Nanobody substitutions against a Chloroflexota virulence factor domain-containing protein

Target sequence: MIICDVIIGLIIMNTKMRILYWKEIPIQIQTQDAIGKISILLDSKFQEAADSLAMLEGSYGTDDYLDGWQWSEEVEVEGDARDYARWKSEYYNSGFPKDLVSRLRDLHKEGTRDSSPGSIDQWFESES

Starting nanobody: EVQLLESGGGEVQPGGSLRLSCAASGFIDDNSFNSWYRQAPGKQREWVSTIILEFYPKYAESVKGRFTISRDNAKNTLYLQMSSLRAEDTAVYYCARREIKSAGSSSRKKTVWGQGTLVTVKP

Folding the sequences together gives this model.
């Protein structure tokens, strides 16, 4: 009994995580563990970028625009749900490329855009 | 099957305000788009506003700054607060709901529509 309580309290901390995207652009982080659910909205520039792209491609206000909104696969990660959500949101917020919209527009024109969730996640890595 | 029922329509003077409600019956999943559309006589149905989950309202340019979409999850109710109404806002207003797709689930993109509520802005 005591060993199980210690194990449950100290190391069993399974967090489920998913990300709301508009196509390849992350919008919101959602995590959940045994304690509760955490939702962190990314900076408003993310949905502003999504809306700008939707307007450029002519889909804003149409079913095509709505079809771009989707959840990623839910994955299990270790750790506290709040800490993981904060870390992931800081990853995206701090790494937002100033040229995100123009870069995606150019890929679209070239026919090389991958608009699936997660396809540009490495773009948010900080250069060191 | 979820059913949607609009209410709150009526006649109003230019510059007036109305609040539309859209009640859902049965069980509702919170992972949804909730939208308002409108259709004026002789015109195609047009998008007015969508709220994604409860945090991401979007508006057609023609209503931005005058209309506010919101939802009350405890009451399974979607709202459209309309202010500064104009003659061109006269239409039948419909609410609509669609699930947000997630990976590994069935491709369910079917929209559920309400029956509509008439808003008339008199000259």
């Amino acid at each position: 009994m005591i060993i199980c309580d210690v194990i449950i309290g100290l190391i069993i901390m399974n967090t489920k995580m998913r990300i709301l995207y508009w196509k390849e652009i992350p919008i919101q982080i959602q995590t959940q563990d045994a304690i509760g659910k955490i939702s962190i909205l990314l900076d408003s520039k993310f949905q502003e970028a999504a809306d700008s792209l939707a307007m450029l491609e002519g889909s804003y206000g149409t079913d095509d625009y709505l079809d771009g909104w989707q959840w990623s696969e839910e994955v299990e990660v270790e750790g506290d749900a709040r800490d993981y959500a904060r870390w992931k949101s800081e990853y995206y917020n701090s790494g937002f490329p100033k040229d995100l919209v123009s870069r995606l527009r150019d890929l679209h024109k070239e026919g090389t855009r991958d608009s699936s969730p997660g396809s540009i996640d490495q773009w948010f890595e900080s250069e060191s | 099957e979820v059913q949607l029922l609009e209410s709150g329509g009526g006649e109003v003077q230019p510059g007036g305000s109305l609040r539309l409600s859209c009640a859902a019956s049965g069980f509702i999943d919170d992972n949804s788009f909730n939208s308002w559309y409108r259709q004026a006589p002789g015109k195609q149905r047009e998008w007015v506003s969508t709220i994604i989950l409860e945090f991401y309202p979007k508006y057609a340019e023609s209503v931005k700054g005058r209309f506010t979409i919101s939802r009350d999850n405890a009451k399974n109710t979607l709202y459209l607060q309309m202010s500064s109404l104009r003659a061109e806002d006269t239409a039948v207003y419909y609410c609509a709901r669609r699930e947000i797709k997630s990976a590994g689930s069935s491709s369910r993109k079917k929209t559920v529509w309400g029956q509509g509520t008439l808003v008339t802005v008199k000259p």

The site on the target combines strand residues, including Leu20, Leu41, Trp69, Gln70 and Trp71, with helical residues such as Gln47, Asp51, Tyr65, Leu66 and Asp67, and nearby loops. The nanobody meets it with all three complementarity-determining regions (CDRs) and its framework residue Trp47. Numbering is sequential along each chain rather than by an antibody scheme.

All structures and binding effects described here are computed predictions, not measurements. Each variant is made from the best design so far, called the parent sequence, and compared with it.

Is I100T in CDR3 predicted to improve binding, or is it a liability?

Result: It is a predicted liability, and the binder keeps Ile100. Both side chains rest against target Gln70 and Trp71, so the contacts alone do not explain the loss. Threonine is smaller and more polar, and probably covers the tryptophan less well.

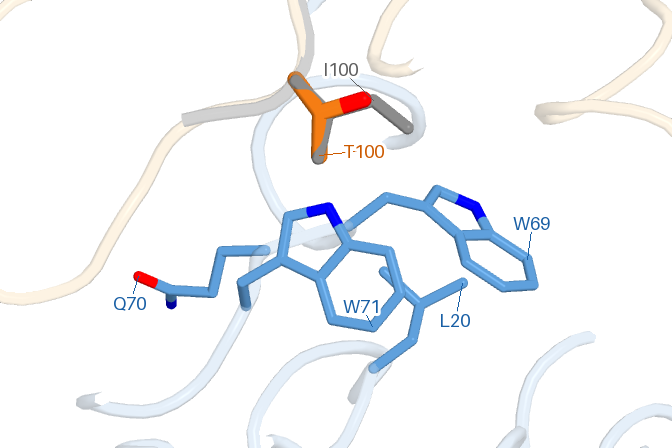
I100T beside target Leu20, Trp69, Gln70 and Trp71, with the old side chain gray, the new one orange and target residues blue. Only one of the repeated predictions is pictured each time, with dashes for its possible hydrogen bonds; only those that persist from model to model count as bonds in the text.

With R98N in CDR3, is predicted binding increased, decreased or unchanged?

Result: Essentially unchanged, so the parent sequence stands. Binder Arg98 forms a salt bridge with target Asp67, whereas the shorter, neutral asparagine finds no lasting partner. Binder Leu53 also loses contact with target Trp71. The salt bridge seems to add little, perhaps because water competes for the charges.

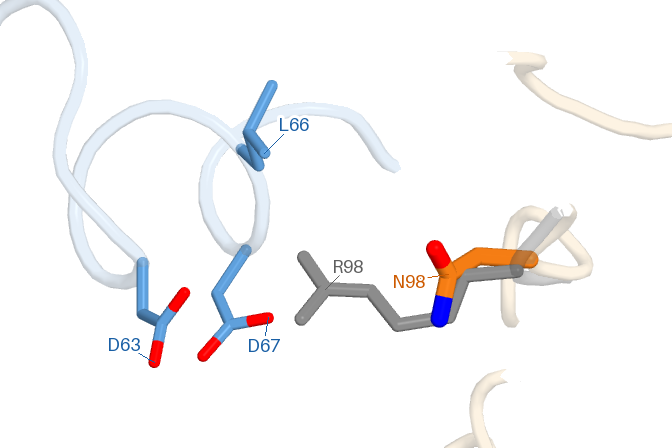
R98N with target Asp63, Leu66 and Asp67.

Is the K58N variant, altered in CDR2, expected to bind less well than the parent sequence?

Result: Yes, it is expected to bind less well and is set aside. Binder Lys58 pairs with the charge of target Asp51, hydrogen-bonds to target Gln47 and lies against target Tyr65. Asparagine offers only a hydrogen bond to that tyrosine. Elsewhere, binder Arg98 gains contact with target Leu66, and binder Asn31 loses its hydrogen bond to target Arg18. Losing lysine's charge and reach is the likely cost.

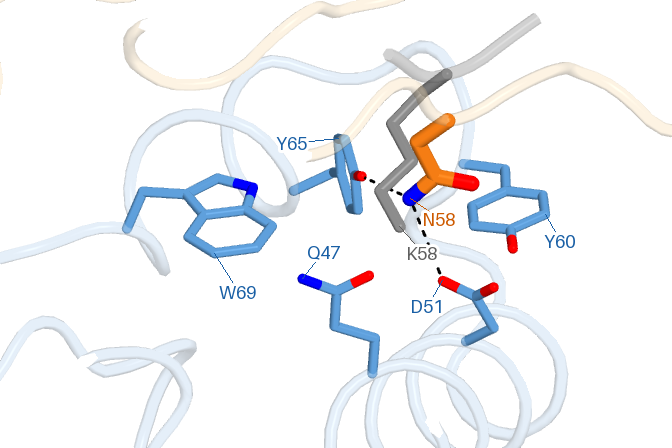
K58N among target Gln47, Asp51, Tyr60, Tyr65 and Trp69.

Which is modelled to bind more tightly, the CDR3 variant K101M or the parent sequence?

Result: Neither; they look equivalent, and binder Lys101 stays. Methionine gives up lysine's contact with target Gln70 but preserves the backbone-to-backbone hydrogen bond with target Trp71. That bond needs no particular side chain, which may explain the tolerance.

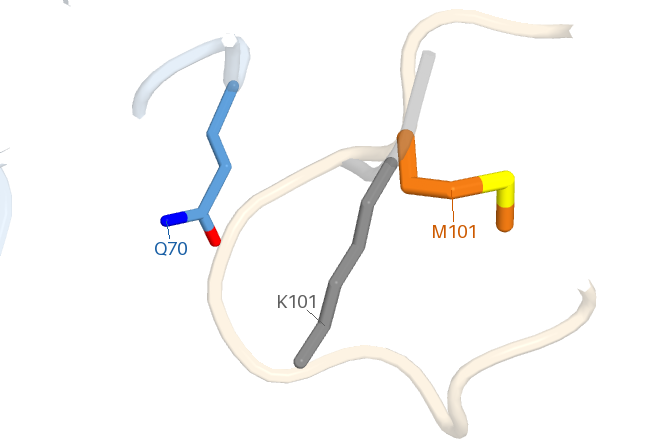
K101M next to target Gln70.

Does K58D in CDR2 help or hinder predicted binding?

Result: It hinders predicted binding, so the binder retains Lys58. The salt bridge to target Asp51 and the hydrogen bond to target Gln47 disappear, and a negative charge now sits near the target's aspartate. The new side chain hydrogen-bonds to target Tyr60 and Tyr65 and leans on the former, while binder Arg98 reaches target Leu66. These gains apparently cannot compensate. With neutral and acidic replacements both faring worse, a long, positive side chain seems to matter here.

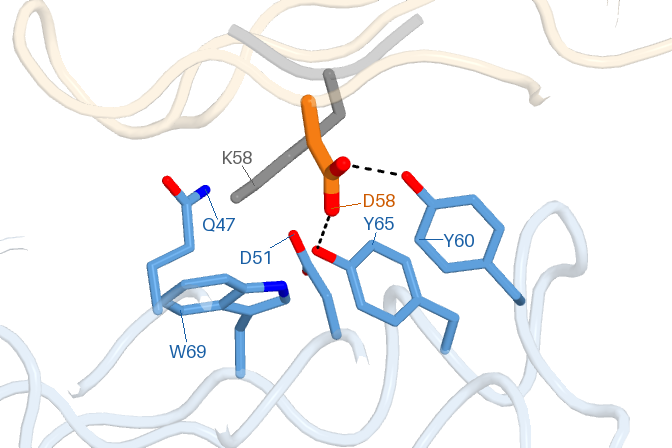
K58D among target Gln47, Asp51, Tyr60, Tyr65 and Trp69.

Does K109R in CDR3 leave computed binding increased, decreased or unchanged?

Result: About unchanged, and the substitution is not kept. Neither lysine nor arginine engages the target consistently, and both are positive, so the interface probably experiences little difference.

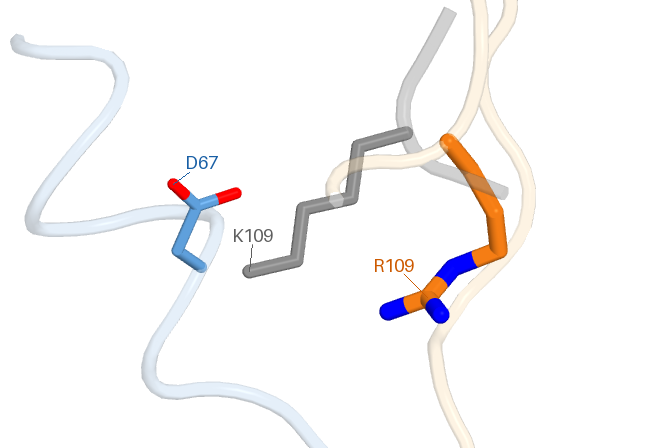
K109R shown with target Asp67.

Is the A103N variant, in CDR3, predicted to bind less well than the parent sequence?

Result: No, about as well in the prediction, and binder Ala103 remains. Alanine sits against the target's loop residues Ser72 and Glu73. Asparagine keeps the glutamate contact, loses the serine contact and makes a main-chain hydrogen bond with target Trp71. The gain and loss may offset each other.

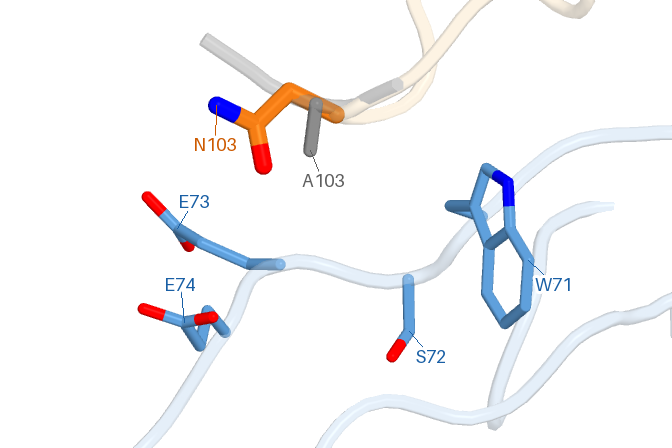
A103N alongside target Trp71, Ser72, Glu73 and Glu74.

Between the CDR2 variant T50N and the parent sequence, which has the tighter predicted binding?

Result: The parent sequence, which is retained. Binder Thr50 only grazes target Leu66, and asparagine only grazes target Tyr65 and Leu66. Such faint contacts do not explain the decline, though a more polar amide may be poorly suited beside these largely nonpolar groups.

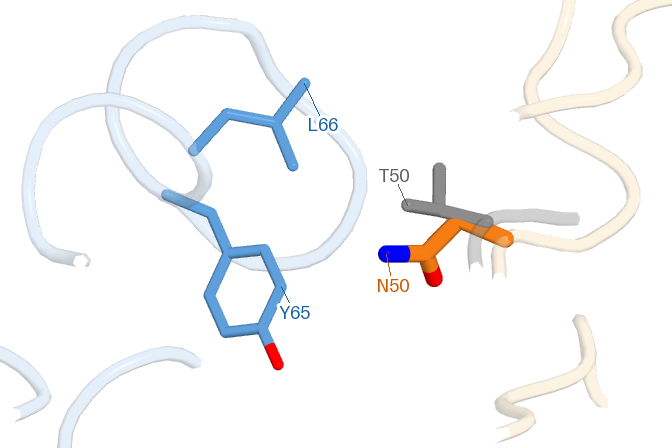
T50N near target Tyr65 and Leu66.

Is S102M in CDR3 expected to improve binding, or is it a liability?

Result: Neither; it is predicted to be neutral, and binder Ser102 stays. Serine just brushes target Trp71, while the longer, hydrophobic methionine settles against it. However, binder Leu53 loses its contact with the same tryptophan, so the variant may simply trade one contact for another.

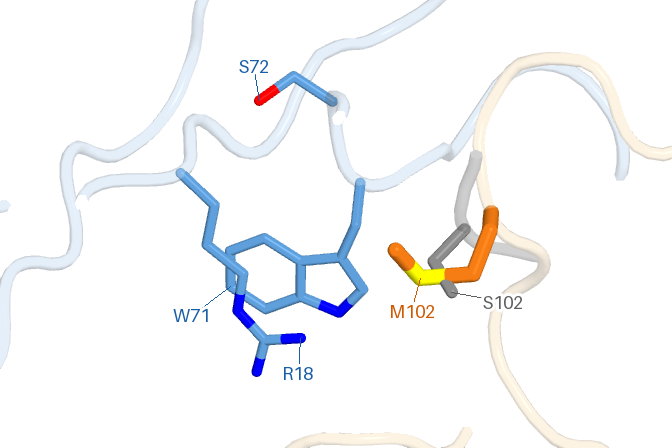
S102M with target Arg18, Trp71 and Ser72.

With Y56I in CDR2, is modelled binding increased, decreased or unchanged?

Result: Modelled binding is increased, and this variant becomes the parent sequence. Binder Tyr56 touches target Ile27, Leu41, Gln47 and Trp69 and hydrogen-bonds to target Gln28. Isoleucine retains only the contacts with target Leu41 and Trp69. Elsewhere, binder Ala103 gains contact with target Pro117, and binder Asn31 loses its hydrogen bond to target Arg18. A compact aliphatic side chain plausibly fits the leucine and tryptophan surface better than a bulky ring with a polar hydroxyl. Touching more residues need not mean a better fit.

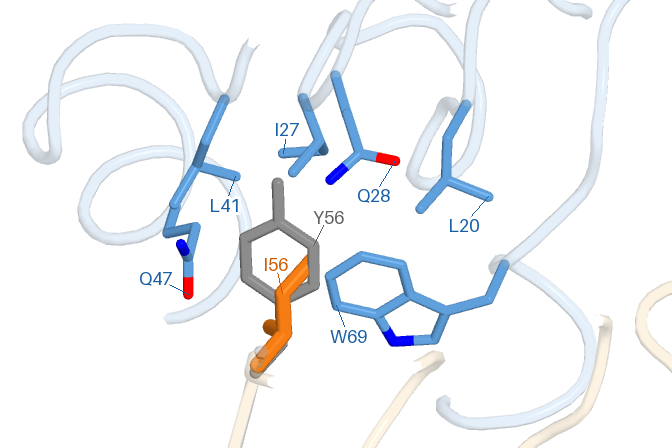
Y56I among target Leu20, Ile27, Gln28, Leu41, Gln47 and Trp69.

Is the N31D variant, in CDR1, computed to bind less well than the new parent sequence?

Result: No, computed binding is similar, and binder Asn31 is kept. In this parent sequence the asparagine hydrogen-bonds to target Trp71. Aspartate instead rests against that residue and forms a salt bridge with target Arg18, while binder Ala103 parts from target Pro117. The cost of stripping water from the charges may cancel their attraction.

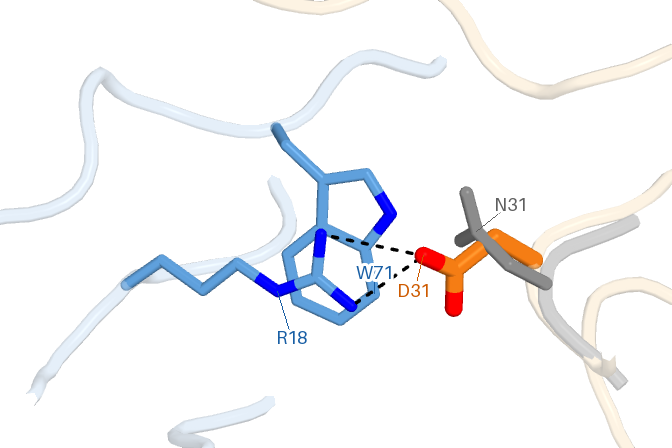
N31D beside target Arg18 and Trp71.

Which is expected to hold the target more tightly, the CDR2 variant I52V or the parent sequence?

Result: Neither stands out, so binder Ile52 stays. Both branched hydrophobic side chains lie against target Trp69, although the variant loses the contact between binder Ala103 and target Pro117. Valine, one carbon smaller, appears sufficient to meet the tryptophan.

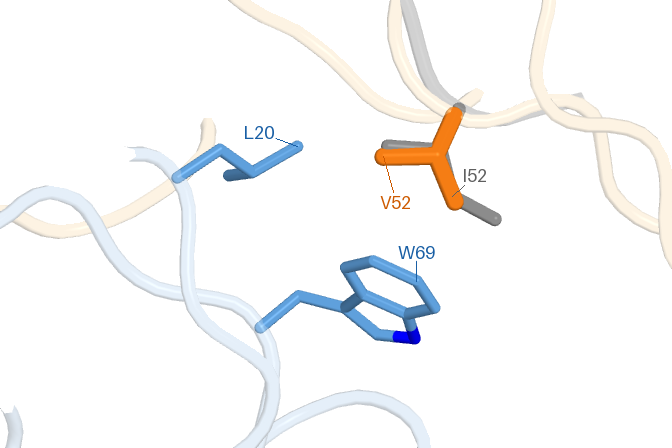
I52V with target Leu20 and Trp69.

Is K101R in CDR3 an asset or a liability for predicted binding?

Result: Neither; it is neutral in the prediction and is not adopted. In the current parent sequence, binder Lys101 touches target Gln70, hydrogen-bonds to the backbone of target Asp67 and pairs its own backbone with that of target Trp71. Arginine, also long and positive, reproduces all of this.

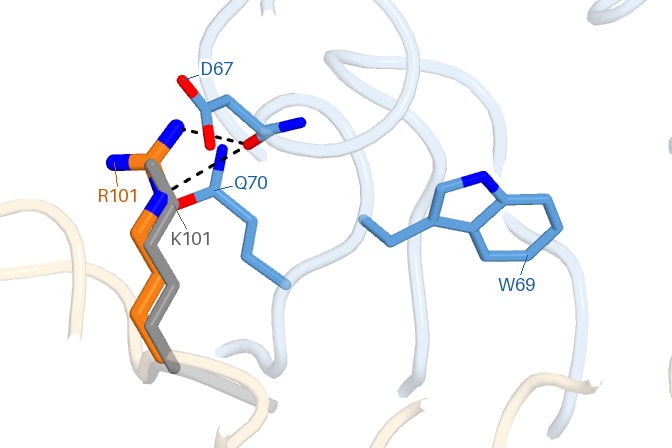
K101R near target Asp67, Trp69 and Gln70.

Does S102G in CDR3 raise predicted binding, lower it or leave it unchanged?

Result: Predicted binding is about unchanged, and the parent sequence stands. Serine and glycine both merely skim target Gln70 and Trp71. Elsewhere, binder Lys58 gains contact with target Tyr65, binder Ala103 exchanges target Pro117 for Glu73, and binder Arg108 forms a salt bridge with target Asp64. Glycine's flexibility may permit some of these shifts, but they bring no clear benefit.

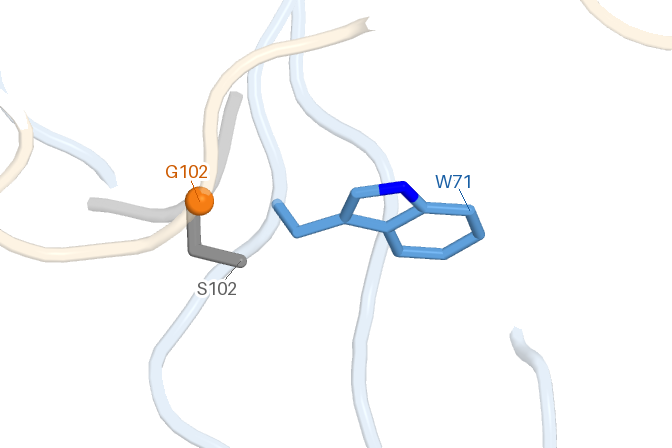
S102G next to target Trp71.

Is the F33I variant, in CDR1, predicted to bind less well than the parent sequence?

Result: No, it is predicted to bind better, and F33I is carried forward alongside Y56I. In the parent sequence, binder Phe33 lies against target Leu66, whereas isoleucine meets target Trp69. Binder Arg98 takes up contact with target Leu66, binder Lys58 gains target Tyr65, and binder Ala103 moves from target Pro117 to Glu73. The latter two shifts also occur in the neutral S102G variant, so a better fit of the smaller, branched side chain against the tryptophan is a likelier explanation.

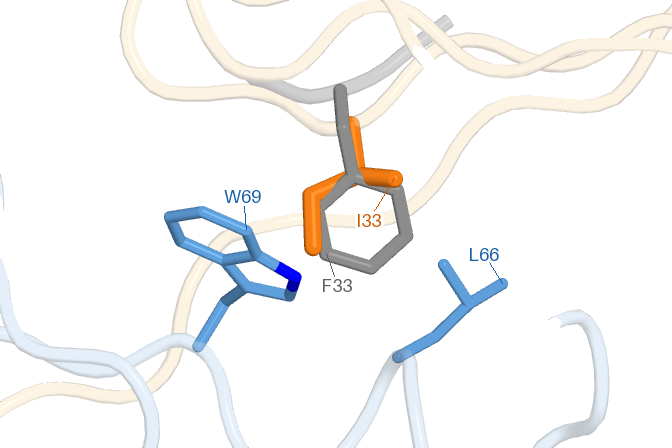
F33I beside target Leu66 and Trp69.

Comparing the CDR1 variant D30F with the updated parent sequence, which has the stronger computed binding?

Result: Neither; they look alike, and binder Asp30 stays. Aspartate makes only glancing contact with target Lys37, and phenylalanine finds no stable partner. Added hydrophobic bulk seems to offer nothing without a surface to cover.

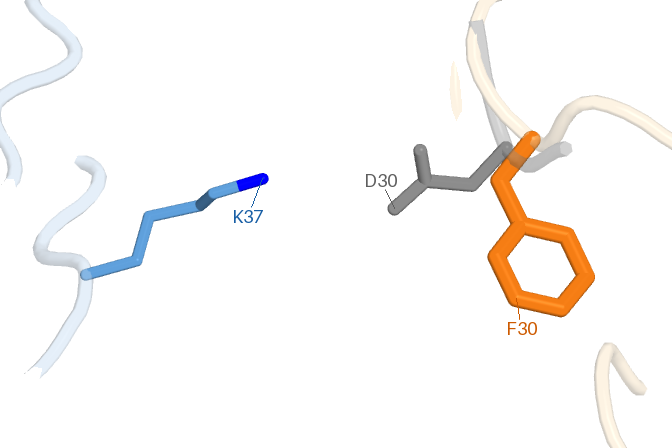
D30F shown with target Lys37.

The best design overall carries F33I and Y56I. It is predicted to bind far better than the starting nanobody, and its interface is modelled with confidence.

Final sequence: EVQLLESGGGEVQPGGSLRLSCAASGFIDDNSINSWYRQAPGKQREWVSTIILEFIPKYAESVKGRFTISRDNAKNTLYLQMSSLRAEDTAVYYCARREIKSAGSSSRKKTVWGQGTLVTVKP

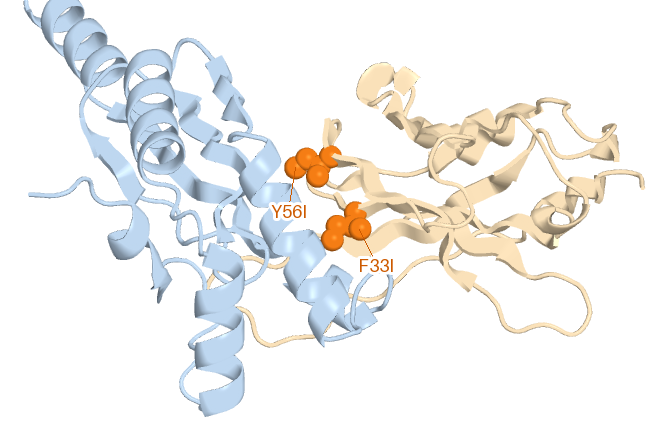
The whole final complex, with the target pale blue, the binder pale orange and the side chains changed by F33I and Y56I as orange spheres.

For this target, the predictions favor compact, branched hydrophobic side chains around its Trp69. Binder Ile33, Ile52 and Ile56 all meet that residue, with isoleucine preferred over the original aromatics at 33 and 56 and valine tolerated at 52. Binder Leu53 and Ile100 cover target Leu20 and Trp71, and isoleucine is favored over the more polar threonine at 100. Binder position 58 does best with lysine, whose length and positive charge suit target Asp51 and Gln47.

Around this core, binder positions 101 and 103 form backbone hydrogen bonds with target Trp71 and accept the substitutions tried. Binder Trp47 covers target Tyr60 and Gly61, though, like binder Leu53, it is untested. The changes tried at binder positions 30, 31, 98, 102 and 109 make little predicted difference, even when they add or remove a salt bridge. The predictions argue against asparagine or aspartate at binder position 58, threonine at 100, and asparagine in place of binder Thr50, which rests against target Leu66 in the final design.